# Substitutions in a nanobody against a beta-ketoacyl synthase N-terminal domain-containing protein

The binder, a nanobody, covers a surface formed by a short helix, several strands and their neighboring loops. That surface belongs to a beta-ketoacyl synthase N-terminal domain-containing protein from Pseudomonadota. All structures and outcomes here are computed, and none comes from an experiment.

Target sequence: MAGNLAATLASLPLKPGYYVATDTACSAASHATTVLLRREGIGGARDYCHFERIEQTGPQSYRVTQSCAELQGGLPAQTSVVTWTIPGATRFQTRSADGWEHRARHCEQSQMPADWQANDIGDVTG

Starting binder: DVQLQASGGGSVQAGGSLRLSCVASQNVFAGLLTGWYRQVPGSQRERVALIEDGSTSYAGSVEGRFTISRDNAKNSIYLQMNNLKPEDSAVYYCRAGSLRSYWGQGTQVTVSS

This is the structural model for those sequences.
């Protein structure tokens, strides 16, 4: 849905689940290349970012305010603004304020390495 | 506040070697996914080498030539770069973390033919 400049979304238009860096096969995923996308945020290797505000800035572009913290953390949460480009429901690119870009696409859990297939992610995909 | 300081860059002839170092102000490398990235002007930063608990991984273009290592007692990671090629010329950045990440300032590597 094309949004006005004031449009705020409840979630990104992405299928929840595992996303693996586009340069890596789903079956070769590792903690370095994989994130778990939820409706309310995104999980990395040992950290999590909650989506505090999602604003649509163009047909496929979004400005997302994220609050990130380590899961085992002793450091305070850090808020940042990240640009998301979402050309379809199963692929995204992010650009951080410092210019770091990351591209990923959805991997079905059955395509992931075996130990990833054992994880219960029904709370994400359901 | 976590600070990463990268060093060891320089100019070398093709076929030469360099060793990059990255020192953290806190003990972050033992607990976080860490590694080296590089960037040429006009391109995105690309993954070069990563290290985490018990394993390493490399971009295909550097495998067999580059070796990442970690010294937790010195809060440091290293990148040994052998058989350097002109296409390895870039600013090299160290990184700790995943979604919440810390970057070094970068160190220039220039390889002349």
């Amino acid at each position: 849905m094309a949004g006005n400049l004031a449009a705020t979304l409840a979630s990104l238009p992405l299928k929840p689940g595992y996303y693996v860096a586009t340069d890596t096969a789903c079956s070769a995923a590792s903690h370095a290349t994989t994130v778990l996308l939820r409706r309310e945020g995104i999980g990395g290797a040992r950290d999590y970012c909650h989506f505090e505000r999602i604003e649509q800035t163009g047909p496929q572009s979004y400005r997302v305010t994220q609050s990130c913290a380590e899961l085992q953390g002793g450091l305070p949460a850090q808020t940042s603004v990240v640009t998301w480009t979402i050309p379809g429901a199963t692929r995204f690119q992010t650009r951080s304020a410092d210019g770091w870009e990351h591209r990923a696409r959805h991997c079905e859990q059955s395509q992931m390495p075996a130990d990833w297939q054992a994880n219960d992610i029904g709370d994400v995909t359901g | 506040d976590v600070q990463l300081q990268a060093s060891g860059g320089g100019s070398v002839q093709a076929g030469g070697s360099l060793r990059l170092s990255c020192v953290a102000s806190q003990n972050v490398f033992a607990g976080l996914l860490t590694g080296w990235y590089r960037q040429v002007p006009g391109s995105q930063r690309e993954r070069v080498a990563l290290i985490e608990d018990g394993s390493t991984s490399y971009a295909g273009s550097v495998e067999g030539r580059f070796t990442i290592s970690r010294d937790n007692a010195k809060n440091s990671i290293y990148l040994q770069m052998n058989n350097l090629k002109p296409e390895d010329s870039a600013v090299y950045y160290c990184r700790a973390g995943s979604l919440r990440s810390y970057w070094g300032q970068g160190t220039q590597v220039t390889v002349s033919s």

Numbering runs sequentially along each chain and follows no antibody scheme. At the start, the binder's CDR3 lies along target residues I42 to C49, while its Y37, R45, R95 and W103 gather around target W100. Each design is compared with the parent sequence, meaning the best one so far.

## Design 1: L99T

In terms of predicted binding, L99T is a large step backward from the parent sequence. Binder L99, in CDR3, rests against target I42, G43, G44, D47 and C49, and its backbone hydrogen-bonds to D47. With the smaller, more polar threonine, the binder cannot be placed reliably. Lost nonpolar contact may be responsible in this sequence.

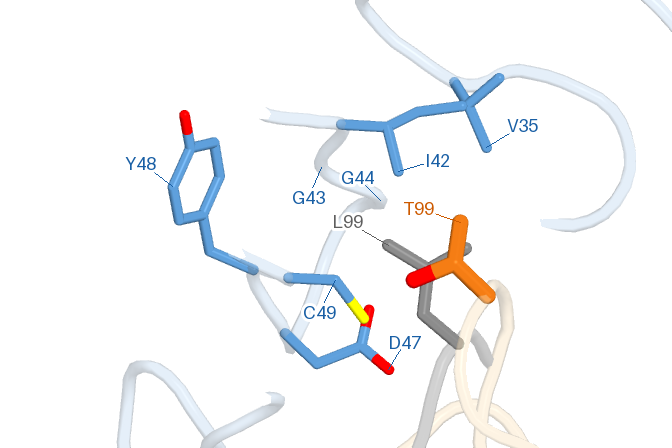
L99T near target I42, G43, D47 and C49, with the old side chain in gray, the new one in orange and target residues in blue. The close-ups each come from a single predicted structure, whose polar contacts are dashed; the description keeps to bonds found in a majority of the models.

## Design 2: L99Y

Introducing L99Y lowers the binder's predicted affinity. Tyrosine puts a rigid ring and a hydroxyl where leucine meets target I42 and C49, and no dependable pose emerges. The ring may be too bulky for that space. Leucine stays.

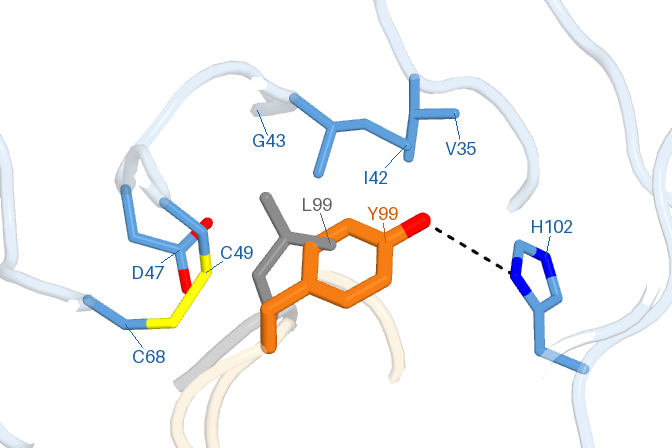
L99Y with target V35, I42, D47 and C49.

## Design 3: L33Y/R100K

L33Y/R100K impairs modelled binding. In the parent, CDR1 residue L33 touches target A32, while CDR3 residue R100 lies against target C68 and hydrogen-bonds to D47 and the P76 backbone. The variant's placement is uncertain, and the effect of a larger ring cannot be separated from that of losing arginine's guanidinium group. Neither substitution is kept.

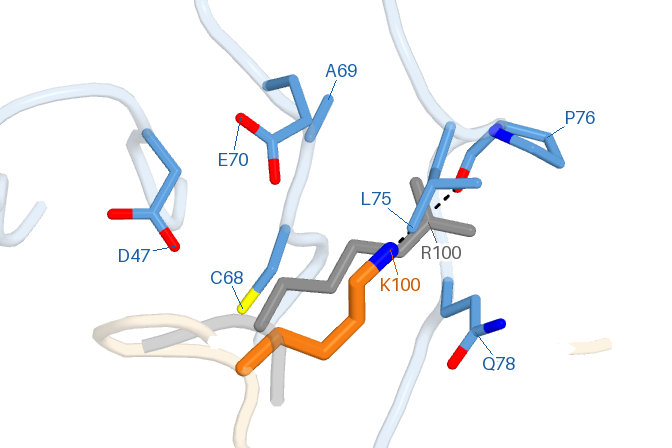
R100K with target D47, C68, E70 and P76.

## Design 4: A30S

The model says A30S leaves the interface about as strong as before. Neither alanine nor serine at this CDR1 position makes lasting contact with the target, so the added hydroxyl apparently finds no partner there. The parent is unchanged.

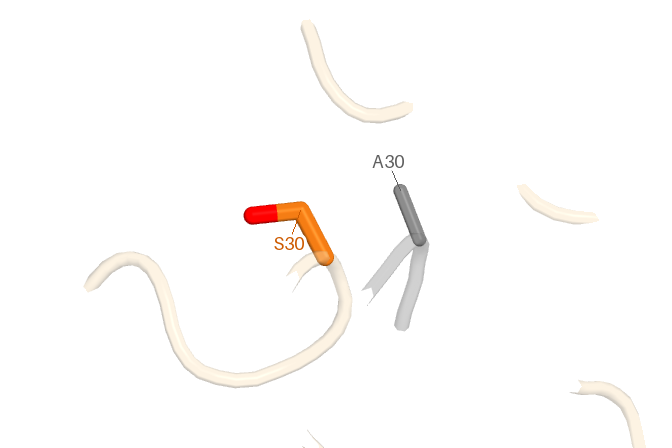
A30S, with no target residue near enough to draw.

## Design 5: S98R

For predicted binding, S98R is a step backward. Binder S98, in CDR3, hydrogen-bonds to the backbone of target A45, whereas the arginine variant has no trustworthy pose. A long, positive side chain may be hard to accommodate so near target R46. Serine stays.

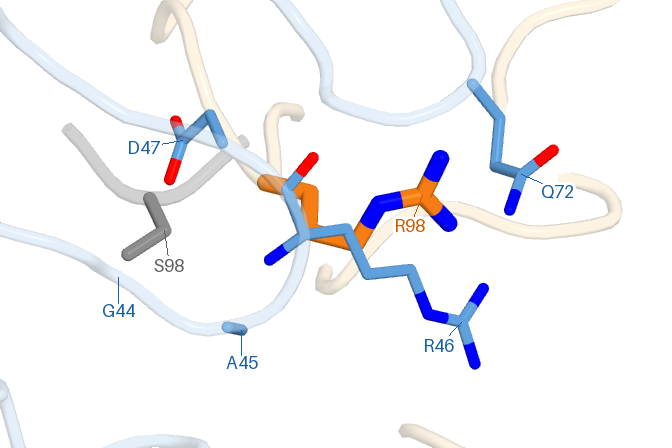
S98R laid onto the earlier design's pose, near target A45, R46 and D47.

## Design 6: G31L/L50V

Introducing G31L/L50V raises predicted affinity. In CDR1, G31 only grazes target R46, but leucine contacts the target loop at G74 and L75 and forms a backbone hydrogen bond to R46. In CDR2, V50 settles against target A32, which L50 hardly reaches. Binder V28 and L32 also gain contact with target L75, suggesting a small hydrophobic cluster.

This design alone cannot divide the credit between the substitutions. Both enter the parent sequence.

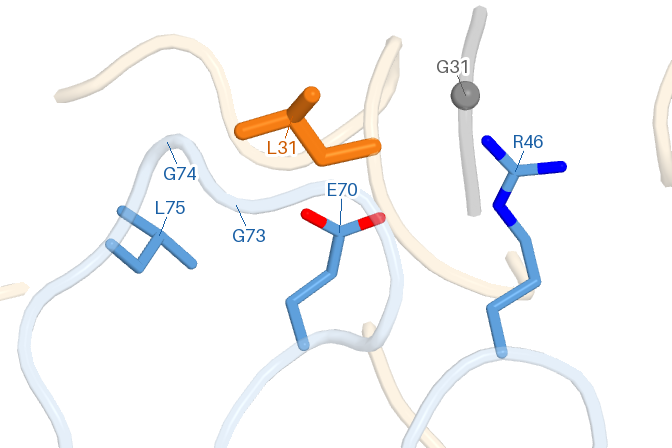
G31L with target R46, E70, G74 and L75.

## Design 7: D53Y/Y102K

D53Y/Y102K severely impairs computed binding. Tyrosine cannot form the salt bridge that CDR2 residue D53 makes with target R46, and lysine replaces a CDR3 ring that just brushes target Q78. The variant has no reliable pose, and either change could be responsible. Both are dropped.

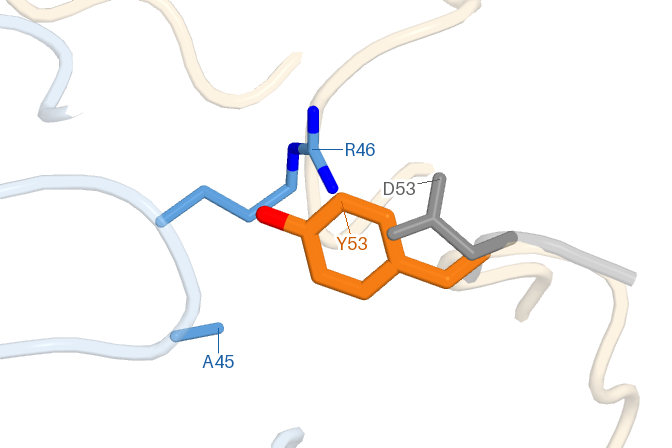
D53Y laid onto the earlier design's pose, beside target A45 and R46.

## Design 8: L99I

According to the model, L99I leaves the strength of the interface about the same. Isoleucine keeps leucine's contacts with target I42, G43, G44, D47 and C49, along with the backbone hydrogen bond to D47. Binder L33 loses contact with target A45 at little apparent cost. The site seems to tolerate a differently branched side chain of the same size, and the parent keeps leucine.

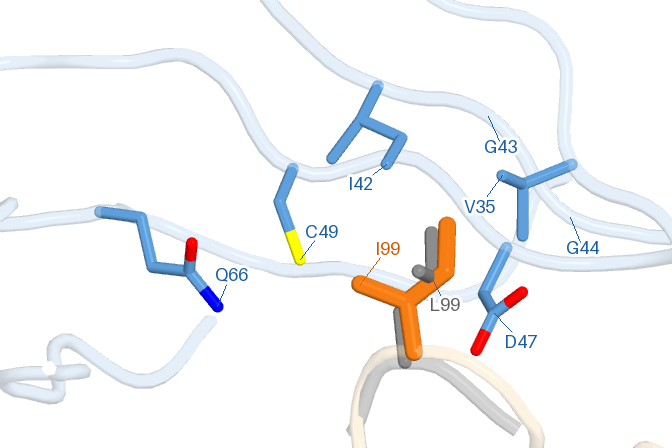
L99I with target I42, G43, G44, D47 and C49.

## Design 9: A30G

In predicted binding, A30G is neither a gain nor a loss. Alanine and glycine both make only glancing contact with target R46. Together with A30S, this suggests that the small side chain here contributes little. Alanine remains.

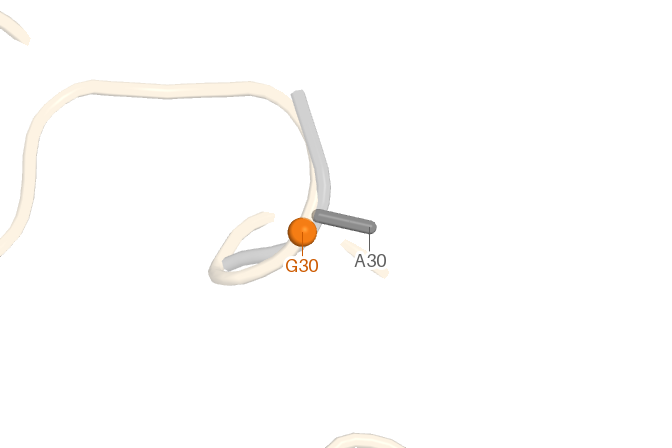
A30G, with no target residue within drawing range.

## Design 10: R100F

Introducing R100F increases the expected affinity. Binder R100 touches target C68 and hydrogen-bonds to D47 and the P76 backbone. Phenylalanine gives up those bonds and lies against target D47, C68, A69 and Q78, while binder Y102 gains contact with Q78. A flat, nonpolar ring probably covers this strand surface better than a flexible, charged chain does. F100 is carried forward.

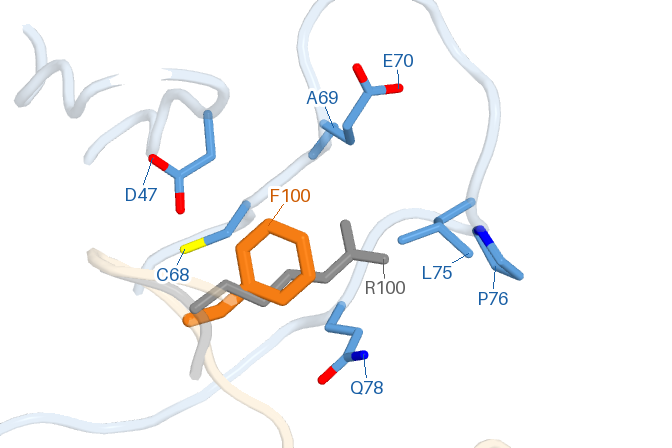
R100F with target D47, C68, A69 and Q78.

## Design 11: L31I/L33W

L31I/L33W reduces modelled binding. Binder I31 keeps the backbone hydrogen bond to target R46 and the contacts with E70 and L75, but misses G74. Binder W33 still touches target H31 and A32 and adds a hydrogen bond to the H31 backbone, but loses A45. A salt bridge also appears between binder R47 and target D23.

The new polar contacts may not make up for a poorer fit, though neither substitution can be singled out. The parent stands.

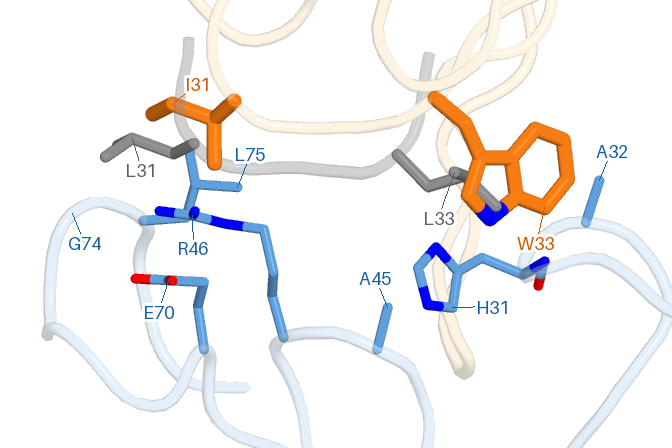
L31I/L33W with target H31, A32, A45, R46, G74 and L75.

## Design 12: L31G

The model says L31G greatly weakens the interface. Returning to glycine removes the contacts with target E70, G74 and L75 and the hydrogen bond to R46, leaving only a faint touch on R46. Binder V50 is still present, so this isolates the value of L31 and suggests that it contributed to the gain in design 6. Leucine is retained.

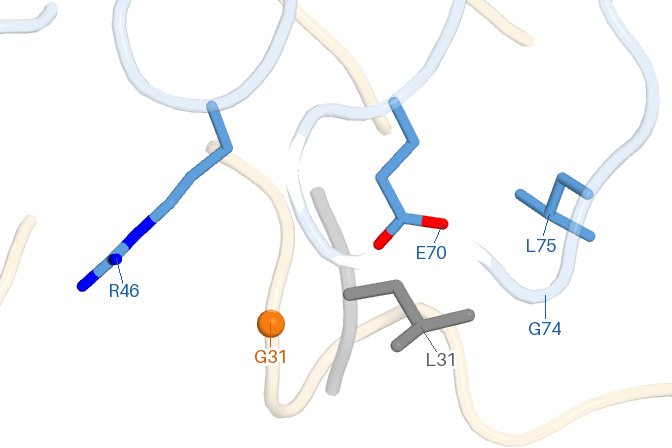
L31G with target R46, E70, G74 and L75.

## Design 13: L99T

In terms of predicted binding, L99T is an improvement over the current parent sequence. Threonine keeps contact with target I42, G43 and D47 but gives up G44, Y48 and C49. It retains the backbone hydrogen bond to D47 and adds another bond to that residue. Binder F100 now reaches target C49.

The same substitution fares very poorly in design 1, before L31, V50 and F100 are present. Plausibly, F100 now covers surface that leucine vacates, while the CDR1 contacts help steady the binder. T99 joins the parent.

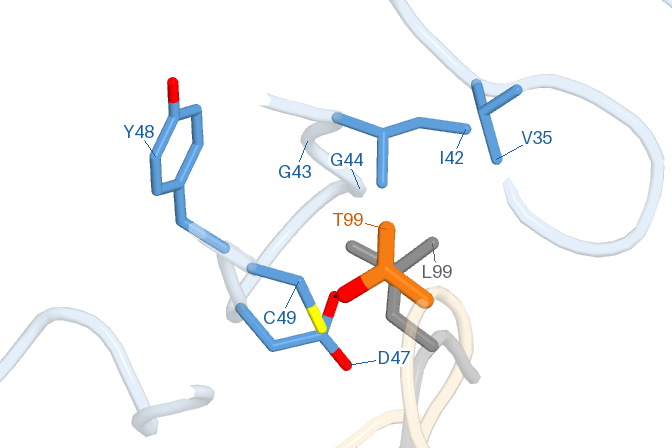
L99T with target I42, G43, D47, Y48 and C49.

## Design 14: N27F

Introducing N27F sharply lowers predicted affinity. Binder N27, in CDR1, has no persistent target contact, yet the phenylalanine variant cannot be positioned with confidence. The contacts do not explain this result, although a change in loop shape is possible. Asparagine stays.

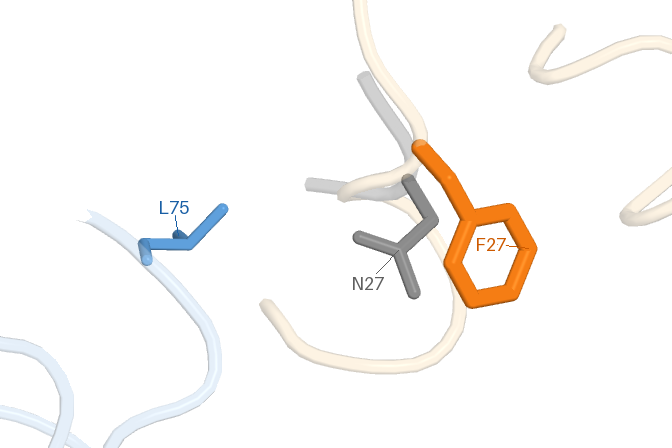
N27F laid onto the earlier design's pose, near target L75.

## Design 15: D53Q

D53Q makes little difference to computed binding. Neutral glutamine trades the salt bridge with target R46 for a marginal contact, and binder E52 loses its hydrogen bond to target S30. The salt bridge therefore seems dispensable here, which makes its loss a doubtful explanation for design 7. The parent keeps D53.

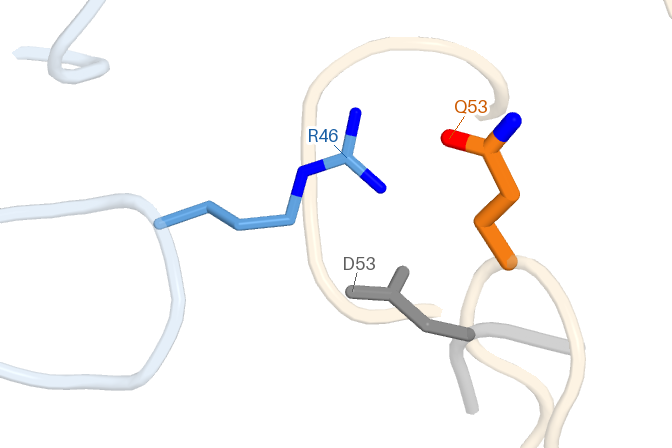
D53Q beside target R46.

## Design 16: L31E

The model says L31E leaves the interface much weaker. Glutamate makes a backbone hydrogen bond to target R46, but loses leucine's snug contact with E70, G74 and L75 and brings a negative charge close to E70. Repulsion and lost nonpolar contact probably both contribute. The substitution is discarded.

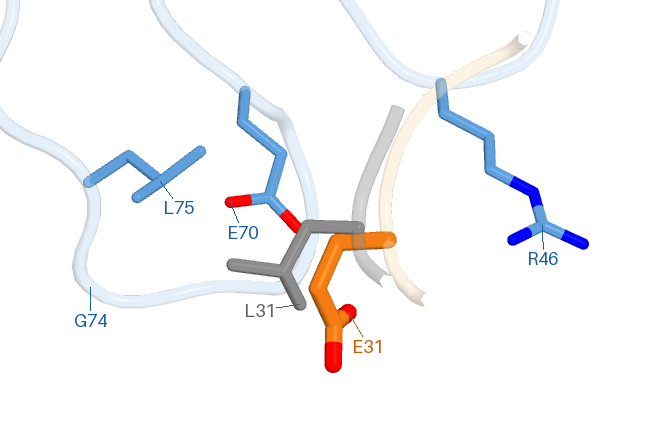
L31E with target R46, E70, G74 and L75.

## Design 17: L32I

For predicted binding, L32I is a major setback. Binder L32, in CDR1, touches target E70 and L75, whereas isoleucine reaches only E70. The two side chains are equal in size, so branching closer to the backbone probably spoils the fit against L75 or shifts the loop. L32 remains.

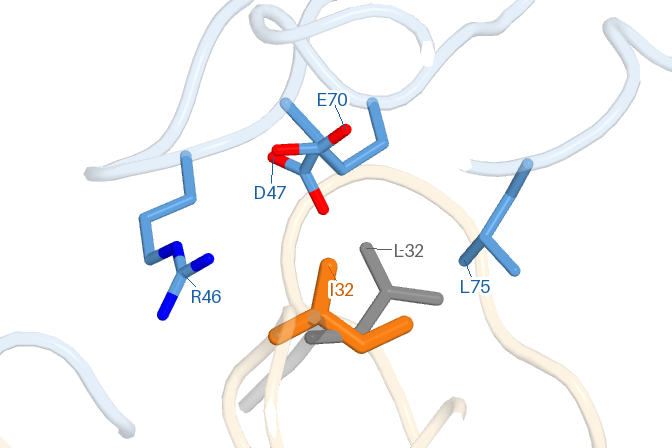
L32I with target R46, D47, E70 and L75.

## Design 18: L33I/Y102L

Introducing L33I/Y102L decreases the expected affinity. Binder I33 keeps target H31 but loses A32, and binder L102 scarcely reaches target Q78, against which the tyrosine rests. Elsewhere, binder R47 gains a salt bridge to target D23, and binder E52 moves its hydrogen bond from target S30 to H31. Looser contact at either substituted position could account for the decline, and neither change is kept.

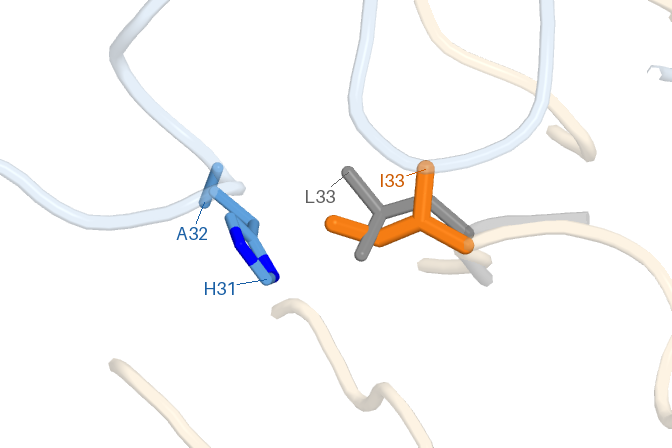
L33I beside target H31 and A32.

## Design 19: S98Q

S98Q improves modelled binding. In this parent, binder S98 hydrogen-bonds to target D47, including through its backbone. Glutamine keeps the backbone bond, lies against target G44, and hydrogen-bonds to the backbone of target H31, T34 and A45. Binder E52 switches from target S30 to H31, and binder T99 loses its close packing with D47 while staying hydrogen-bonded to it.

Glutamine's neutral amide can both donate and accept hydrogen bonds, and it probably reaches backbone groups that serine cannot. Arginine differs in length and charge, though it was tried in an earlier parent. Q98 is carried forward.

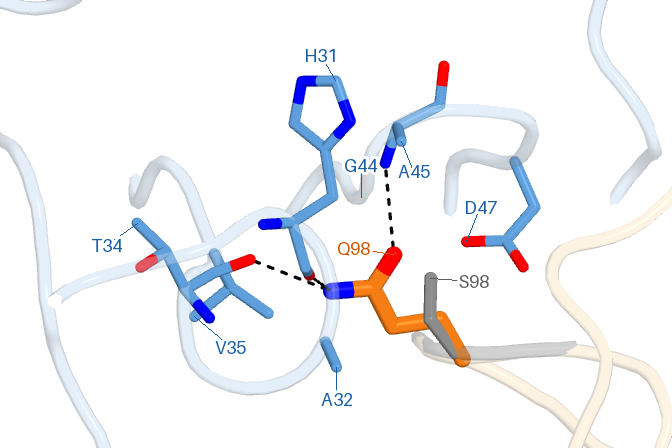
S98Q with target H31, T34, G44, A45 and D47.

## The resulting binder

The best design overall is design 19, which carries G31L/L50V/S98Q/L99T/R100F. Its predicted binding is far better than that of the starting binder, and its interface is modelled with confidence.

Final binder: DVQLQASGGGSVQAGGSLRLSCVASQNVFALLLTGWYRQVPGSQRERVAVIEDGSTSYAGSVEGRFTISRDNAKNSIYLQMNNLKPEDSAVYYCRAGQTFSYWGQGTQVTVSS

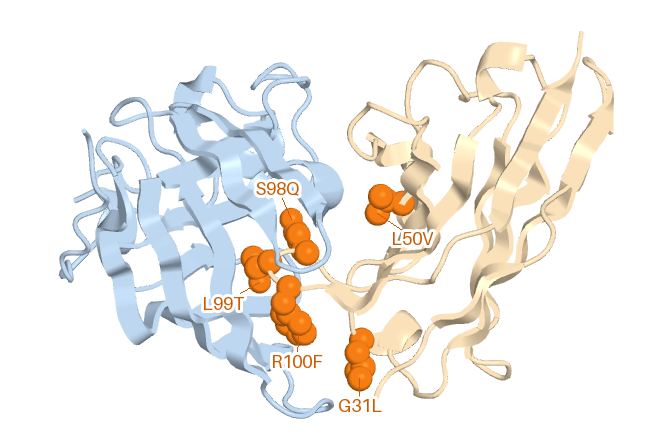
The whole final complex, with the target in pale blue, the binder in pale orange and side chains that differ from the start as orange spheres.

## What this target wants from a binder

In CDR1, the predictions favor leucine at binder positions 31 and 32, against target E70 and L75. Glycine or glutamate at 31 and isoleucine at 32 are costly, as is phenylalanine at 27, while position 30 tolerates the small residues tried. Leucine at 33 and tyrosine at CDR3 position 102 are the cautious choices, though their replacements were tested only in pairs.

In CDR3, the predictions favor glutamine at 98 to bond with the target backbone, and phenylalanine at 100 to cover target C49, C68, A69 and Q78. Position 99 bonds to target D47 through its backbone, and its preferred side chain depends on context. Leucine or isoleucine suits the earlier sequences, and threonine is favored only once L31, V50 and F100 are in place. Arginine at 98 and tyrosine at 99 are disfavored in the starting sequence.

Binder Y37, R45, R95 and W103 surround target W100 in both the starting and final models, but their importance is untested, as is that of V50 alone. Overall, the predictions favor well-fitted nonpolar contacts and neutral hydrogen bonding over added charge, and even the salt bridge from binder D53 to target R46 appears optional.